The target is a MaoC family dehydratase from Actinomycetes, and the sequence shown may be only one domain of it. Enzymes of this family typically act on acyl thioesters, adding or removing water. The binder is a 90-residue miniprotein with three helices and a short strand.

Target sequence: MTSLLDDTTMSWVGRTVTAAPYPVARADIARFALAIGARDPVHFDAGAAKREGHPDVVAPLGFYVAIRLQSQNLVPLDELNADGVSPGLTPPSRASKIMAGDTRARFHRRIRAGDVITLTTSISGIQEKRGRSGPLILVSYSLEYTDQFGEAVVSETYARVLR

Starting binder sequence: KKFLEKKLKKNIKKGGEDLEEFKEDLMMFLLQAVEENVDDEDFEIKVTFDIDEGKIKYNSDNKEVKKLLKEVMPPLKDEIEEFIKEELEN

Structure prediction before any mutation:
């Protein structure tokens, strides 16, 4: 068998999951900043942040990762019943391994306390390719972080390699 | 920056670590470096794990971010590419 695609793999293109809104609190920003070793007062003190032109404490650039990870942990249990797993966007296939591919982040503005961020994740494409070690499937993801007004804050794309 | 750099180098030395976790650590390290050295708030950063060539590629549409990547990534590149190639063999 030379293809990793099964009958349903390609039907997952366009599949979309929208997470519950994530209210960004000062305490979450502070804990994240401490965890990554960020010491800039703009992450901890609203006065310092305002002096730098921010409406409130500002999150480190990587904070969108915390939002993504927490969205995976907040899935209601009744939405897990079909598969018994949180919202998996890994298409079914004959592959047995998953590897990281590329990642891209586009920052439109900084995340700050008081934002309410909604993450929408979709499969933007599935492509089978012939790699050096045989067939592989490239799954492309689009992740949009939008604020309470519907405006883009971070646009993330990444790929996974199934083989 | 130094804390994330040490964590990243520990992961490289272990070999065979989860490449997805390594990718997240690398992005966090790069983003912290950008935050400390670049004032622009509107930019793109891209990192590619090229599994066919066993190479890492990096780019940005922002001139200052791109300059920073060219300073930060070369000292790490060989070790990262060895890690990618080892993961591909397993």
């Amino acid at each position: 068998m030379t293809s990793l695609l099964d009958d349903t793999t390609m039907s997952w293109v366009g599949r979309t999951v929208t997470a519950a809104p994530y209210p960004v609190a000062r305490a979450d920003i502070a804990r994240f900043a401490l965890a990554i070793g960020a010491r800039d007062p703009v992450h901890f003190d609203a006065g310092a942040a305002k002096r730098e032109g921010h409406p409130d404490v500002v999150a480190p650039l990587g904070f969108y990762v915390a939002i993504r990870l927490q969205s995976q942990n907040l899935v209601p249990l009744d939405e897990l019943n079909a598969d018994g797993v949180s919202p998996g966007l890994t298409p079914p296939s004959r592959a047995s391994k998953i590897m990281a591919g590329d990642t891209r982040a586009r920052f439109h503005r900084r995340i700050r306390a008081g934002d309410v961020i909604t993450l929408t994740t979709s499969i933007s494409g599935i492509q089978e390719k012939r790699g050096r070690s045989g067939p592989l499937i490239l799954v492309s993801y689009s992740l949009e972080y939008t604020d309470q007004f519907g405006e883009a804050v971070v646009s993330e794309t990444y790929a996974r390699v199934l083989r | 920056k130094k804390f994330l750099e040490k964590k990243l180098k520990k992961n490289i030395k272990k070999g065979g670590e989860d490449l997805e976790e390594f990718k997240e650590d690398l992005m966090m390290f790069l983003l912290q470096a950008v935050e400390e050295n670049v004032d622009d708030e509107d930019f793109e950063i891209k990192v590619t794990f090229d599994i066919d060539e066993g190479k890492i590629k990096y780019n940005s549409d922002n001139k200052e971010v791109k300059k920073l990547l060219k300073e930060v990534m070369p000292p790490l590149k060989d070790e990262i590419e060895e890690f990618i190639k080892e993961e591909l063999e397993n």

The target's site has two characters. One part is greasy, formed by helical residues such as Phe32, Ile36, Tyr64 and Val65, with Leu61 beside them. The other is a strand running from Lys97 to Phe107, where Met99 and Ala100 give way to the basic Arg104 and Arg106. The binder lays its second helix over the greasy part and pairs its own strand with the target's. Each variant below is built on the running best, at first the starting design, and replaces it only if it is predicted to bind better. Structures and binding changes alike are computed, and no experiment has confirmed them.

The first variant, Leu19 to Arg with Met27 to Gln, is predicted to underperform the running best, which stays as it is. Both residues sit on the binder's second helix. Leu19 rests on the target's Ala100, and Arg19 reaches Met99 as well. Met27 touches Thr103 through greasy contact, which Gln27 replaces with a hydrogen bond. Giving up two apolar side chains probably costs more than the new contacts return, though the pair cannot be separated.

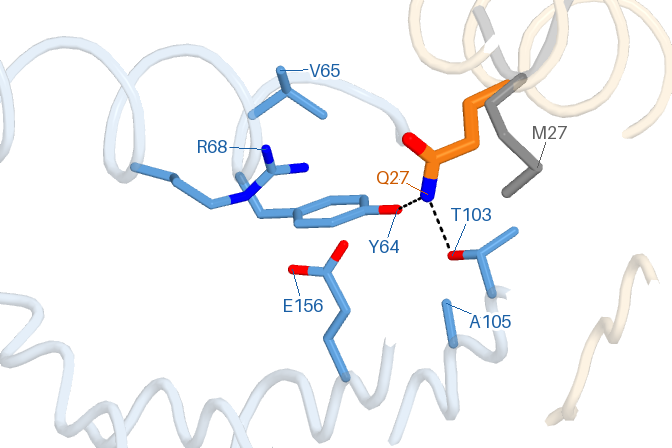
Met27 to Gln on the binder, with the old side chain in gray, the new one in orange, and target residues including Val65, Arg68 and Thr103 in blue. Dashes in these pictures mark polar contacts in a single prediction; the description keeps to bonds found in a majority of the models.

Leu4 to Val with Glu20 to Arg, when placed in the running best, is predicted to leave binding where it was, so neither change is kept. Leu4, on the first helix, leans on the target's Ile36, and the shorter Val4 hardly reaches it. Glu20, on the second helix, makes little contact with Ala100, whereas Arg20 lies along Ile98, Met99 and Ala100. That added contact may be offset by the nearness of the target's Arg160, which is also positive.

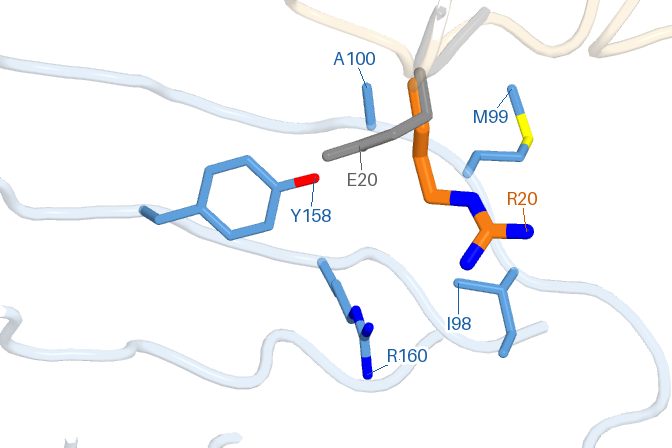
Glu20 to Arg on the binder, near the target's Met99, Ala100 and Arg160.

For binding to the target, Lys23 to Gln with Glu24 to Asp is predicted to be beneficial, and both changes are carried forward. These neighbours lie on the second helix. Gln23 keeps Lys23's contacts with the target's Ala100 and Thr103, and its side chain adds a hydrogen bond to the backbone of Gly101. Asp24 keeps the salt bridge to Arg68 and also touches Val65. A neutral, polar side chain at 23 plausibly suits the exposed backbone there, but the gain belongs to the pair.

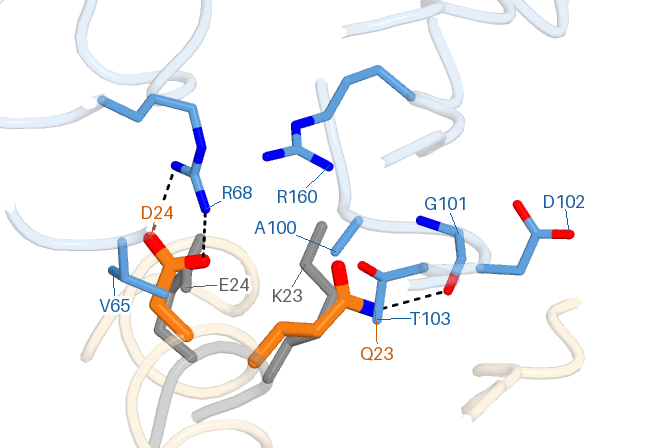
Lys23 to Gln and Glu24 to Asp on the binder, near the target's Arg68, Gly101 and Thr103.

If Asp42 to His and Glu44 to Gln are made, predicted binding is likely to be comparable, and the running best stands. Asp42, in the loop before the binder's strand, pairs with the target's Arg106; His42 turns to His108 instead, with a hydrogen bond to its backbone. Glu44, on the strand, has a salt bridge to Arg104, while Gln44 forms hydrogen bonds to both Arg104 and Arg106. The new hydrogen bonds may make up for the lost charge pairs.

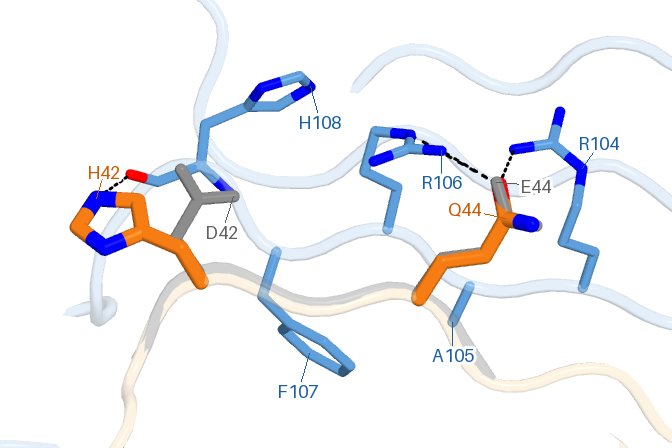
Asp42 to His and Glu44 to Gln on the binder, near the target's Arg104, Arg106 and His108.

Under the variant with Asp18 to Thr and Met28 to Ile, interaction with the target is predicted to be favoured, and both changes join the running best. Residue 18, in the loop before the second helix, has no steady contact with the target either way. Met28, on that helix, rests on the target's Phe32 and Val65; Ile28 keeps both and adds Ile36. A compact apolar side chain seems to suit this greasy pocket, although a contribution from Thr18 cannot be excluded.

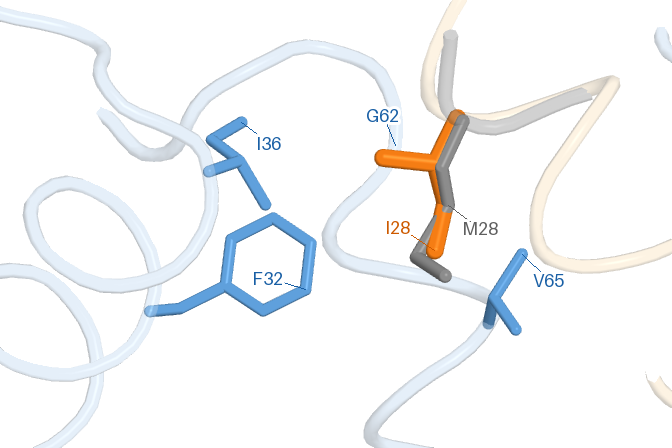
Met28 to Ile on the binder, near the target's Phe32, Ile36 and Val65.

Thr48 to Ser with Ile51 to Val is predicted to match the running best, which is unchanged. Thr48, on the strand, touches the target's Asp102, and Ser48 hydrogen-bonds to it. Ile51, in the loop that follows, spans Met99, Leu136 and Val161, of which Val51 keeps only Val161. The hydrogen bond may balance the smaller apolar surface.

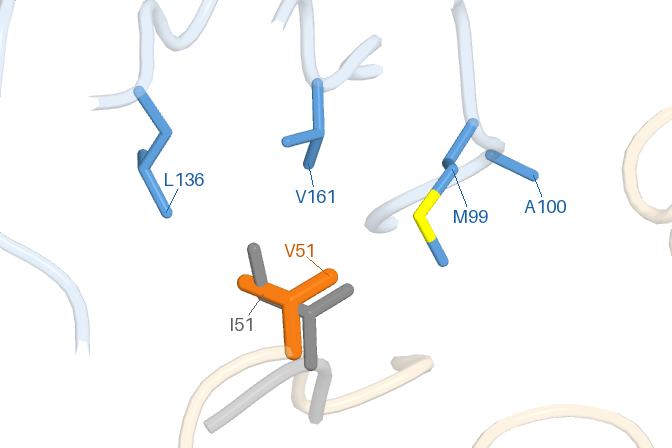
Ile51 to Val on the binder, near the target's Met99, Leu136 and Val161.

Glu35 to Ile with Phe49 to Ala, when placed in the running best, is predicted to shift binding unfavorably, and by a large margin; neither change is kept. Glu35, on the second helix, hydrogen-bonds to the target's His43 and to the backbone of Leu61, and forms a salt bridge with Arg110. Ile35 still touches Leu61 and Arg110 but has none of those polar bonds. Phe49, on the strand, loses its contact with Ala100 on becoming Ala, while its backbone pairing with Gly101 survives. Leaving Arg110 without its acidic partner is a likely cause, though the trimmed Phe49 may share in it.

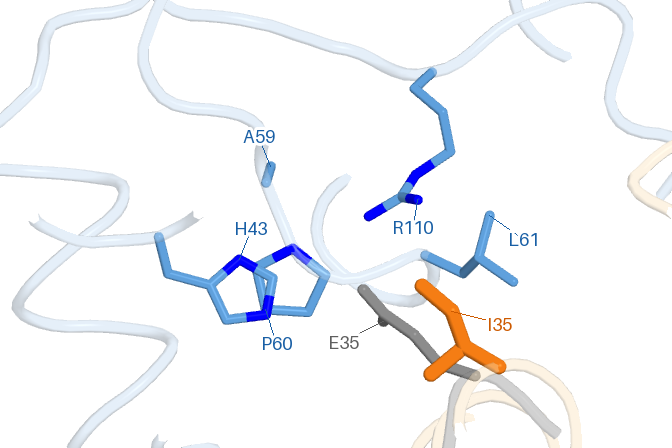
Glu35 to Ile on the binder, near the target's His43, Leu61 and Arg110.

For binding to the target, Glu44 to Asp with Ile51 to Val is predicted to be neutral, and the running best stays. Asp44 keeps the salt bridge to the target's Arg104 and the contact with Arg106. Val51 holds on to Met99 and Val161 but not Leu136. Both changes shorten a side chain while preserving its character, which probably explains the small effect.

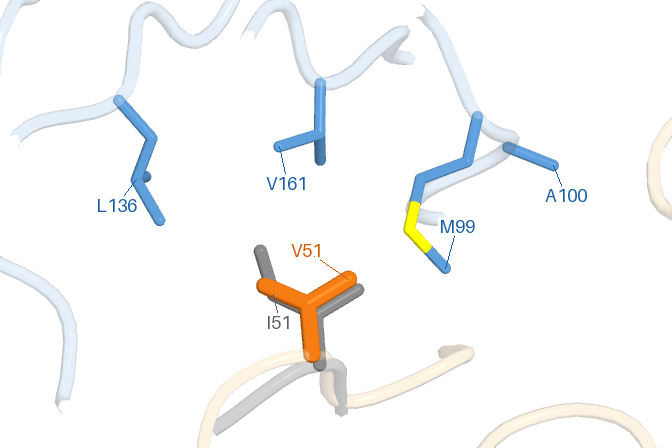
Ile51 to Val on the binder, this time alongside Glu44 to Asp, near the target's Met99, Leu136 and Val161.

If Asp42 to Lys and Glu44 to Asp are made, binding is likely to be comparable by prediction, and neither is adopted. Lys42 gives up the salt bridge to the target's Arg106 and rests on His108. Asp44 now forms salt bridges with both Arg104 and Arg106, which may compensate for the charge lost next door.

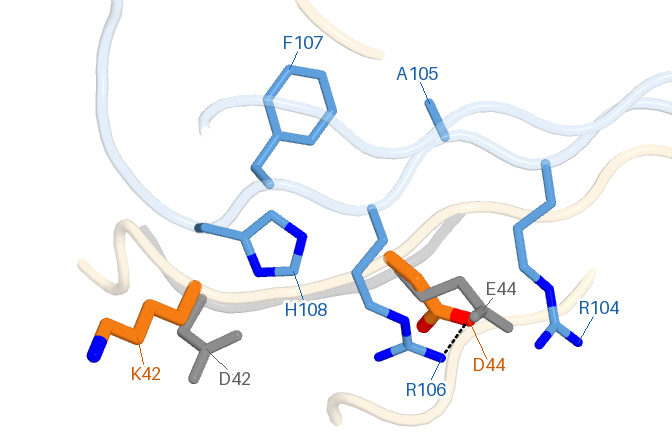
Asp42 to Lys and Glu44 to Asp on the binder, near the target's Arg104, Arg106 and His108.

Under the variant with Leu19 to Met and Lys46 to Met, interaction with the target is predicted to be unaffected, and the running best stands. Met19 contacts Met99 and Ala100 more firmly than Leu19 does. Lys46, on the strand, has a salt bridge with the target's Asp102 but lies close to the like-charged Arg104; Met46 keeps only apolar contact with Arg104. Losing an attraction and a repulsion together may roughly cancel.

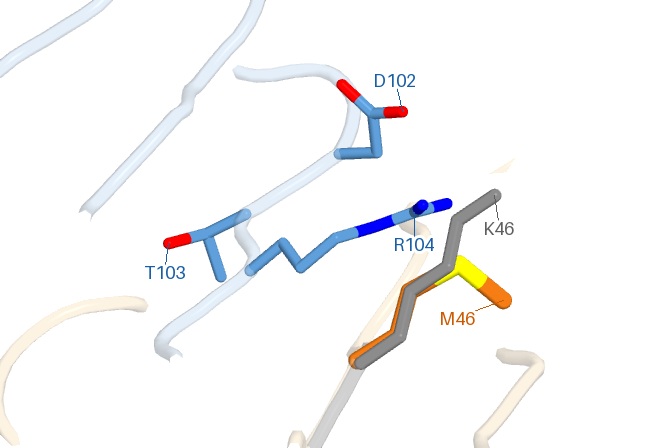
Lys46 to Met on the binder, near the target's Asp102 and Arg104.

Gln32 to Leu with Val47 to Arg is predicted to underperform the running best, so both are set aside. Gln32, on the second helix, lies loosely near the target's Ile36, Ala38 and Pro60, and Leu32 settles against the first two. Val47, mid-strand, pairs through its backbone with Thr103; Arg47 keeps that pairing and adds a side-chain hydrogen bond to the backbone of Gly101. Gln23 loses its own bond to Gly101, yet the contacts as a whole do not clearly explain the drop.

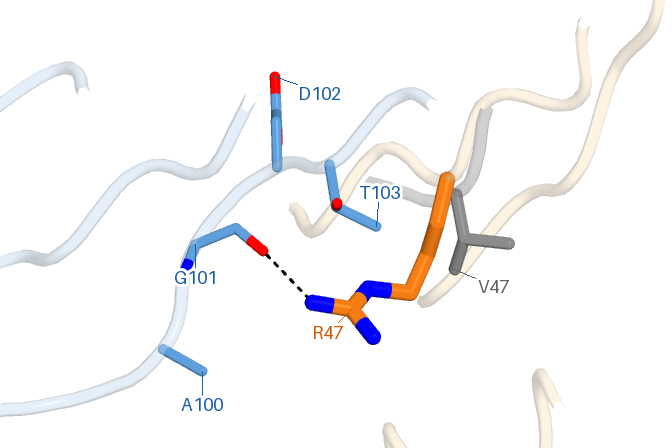
Val47 to Arg on the binder, near the target's Gly101, Asp102 and Thr103.

Phe3 to Lys with Asp52 to Glu, when placed in the running best, is predicted to leave binding where it was, and the running best is retained. Phe3, on the first helix, covers the target's Ile36, whereas Lys3 has no steady contact. Asp52, in the loop after the strand, bonds to Arg132 through both its backbone and its side chain; Glu52 keeps the side-chain bond and touches Gly131. The first helix's grip on Ile36 appears to add little here.

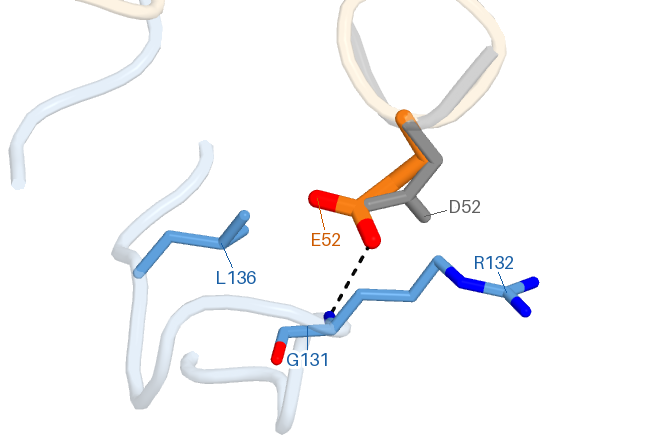
Asp52 to Glu on the binder, near the target's Gly131 and Arg132.

For binding to the target, Glu44 to Asp with Asp61 to Glu is predicted to be neutral, and neither is carried forward. Asp44 again holds the target's Arg104. Asp61, in a loop, pairs with Arg106, and the longer Glu61 pairs with Arg104 instead. Negative charge still faces the arginines at both positions, which fits the lack of change.

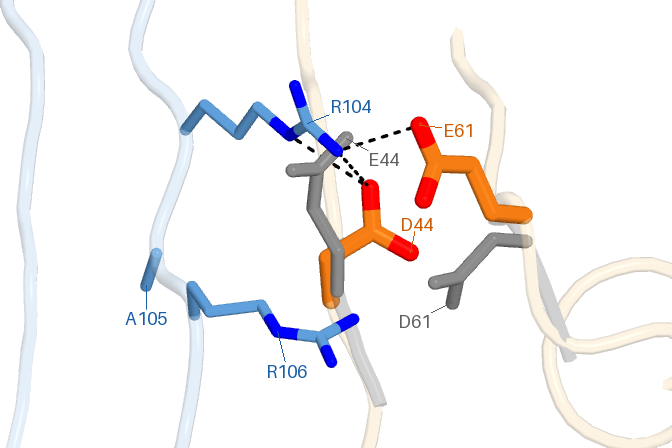
Glu44 to Asp and Asp61 to Glu on the binder, near the target's Arg104 and Arg106.

If Leu31 to Ala and Glu44 to Asp are made, binding is likely to be comparable by prediction, and the running best stays. Leu31, on the second helix, touches the target's Leu61, Tyr64 and Phe107; Ala31 keeps only Leu61. Asp44 preserves the salt bridge to Arg104. Ile45 picks up contact with Phe107, but the contacts do not fully explain why so much lost apolar surface costs so little.

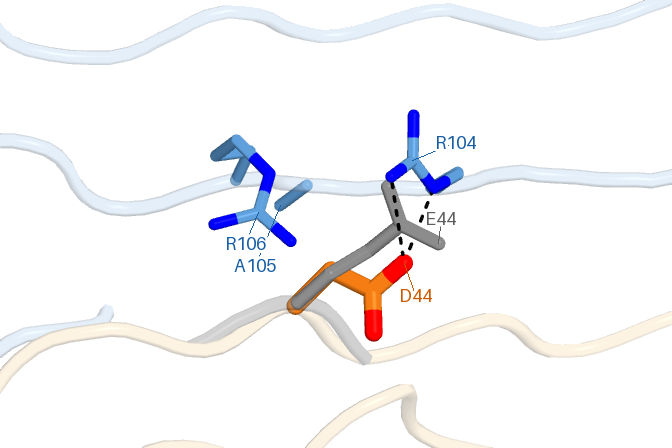
Glu44 to Asp on the binder, here paired with Leu31 to Ala, near the target's Arg104 and Arg106.

Under the variant with Glu20 to Asp and Glu44 to Asp, interaction with the target is predicted to be unaffected, and neither change is kept. Glu20 now rests on the target's Met99, Ala100 and Arg160, and the shorter Asp20 only grazes the last two. Asp44 holds Arg104 as before. Both positions keep their negative charge, which may be what matters most for them.

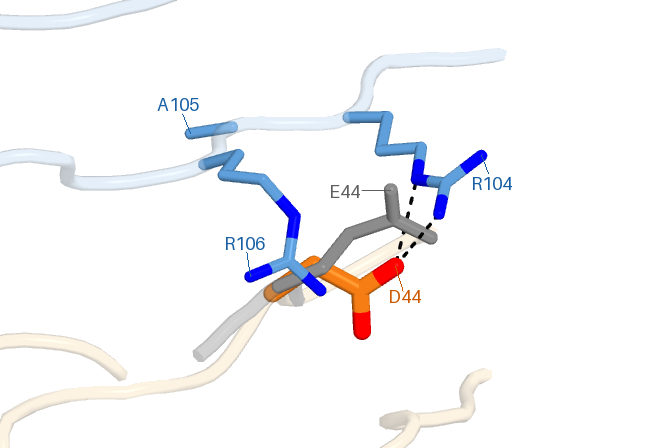
Glu44 to Asp on the binder, here paired with Glu20 to Asp, near the target's Arg104 and Arg106.

Glu20 to Tyr with Glu41 to Gln is predicted to match the running best, which is not replaced. Tyr20 leaves Met99 and Ala100 for the target's Asp83 and Gly84, hydrogen-bonding to the backbone of Gly84 and staying on Arg160. Gln41, in the loop before the strand, still touches Arg110 without a charge. New contacts at 20 probably stand in for the old.

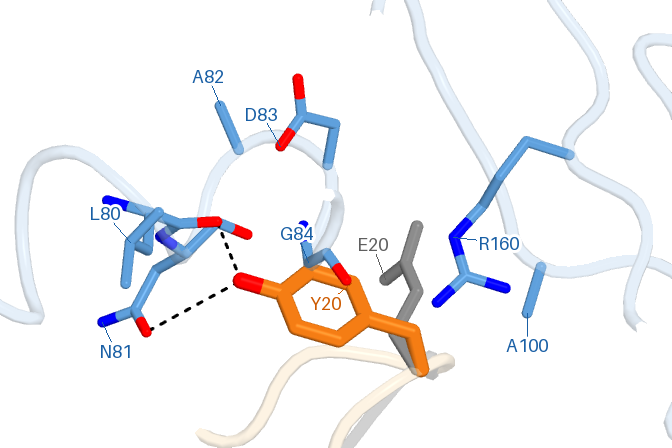
Glu20 to Tyr on the binder, near the target's Asp83, Gly84 and Arg160.

The overall best is therefore the starting design with Asp18 to Thr, Lys23 to Gln, Glu24 to Asp and Met28 to Ile, and it is predicted to bind better than the start.

Final binder sequence: KKFLEKKLKKNIKKGGETLEEFQDDLMIFLLQAVEENVDDEDFEIKVTFDIDEGKIKYNSDNKEVKKLLKEVMPPLKDEIEEFIKEELEN

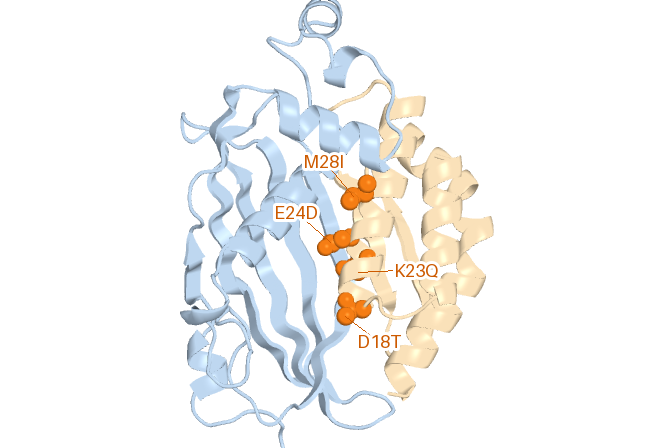
The whole complex, with the target in pale blue, the binder in pale orange, and the side chains that differ from the start as orange spheres.

What the predictions favor is a second helix matched closely to this site. Position 28 wants a compact apolar side chain against Phe32, Ile36 and Val65. Position 23 suits a neutral polar one that can bond to the backbone of Gly101, and position 24 a short acid facing Arg68, though these lessons come from paired changes. Position 35 is best left as Glu, which answers His43, Leu61 and Arg110 together; an apolar replacement there, made alongside a trimmed Phe49, gives the heaviest predicted loss. Position 19 accepts Met but is doubtful as Arg, and Arg at 47 is also best avoided, with the caveat that each Arg came with a second change.

Elsewhere the interface is forgiving. Position 44 tolerates Glu, Asp or Gln against Arg104 and Arg106, position 51 takes Ile or Val, and position 20 accepts side chains of quite different kinds. Positions 42 and 61 can alter or shift their charge pairing without predicted harm. A new contact is no guarantee of better predicted binding: several variants gain one and stand still, and some fall back.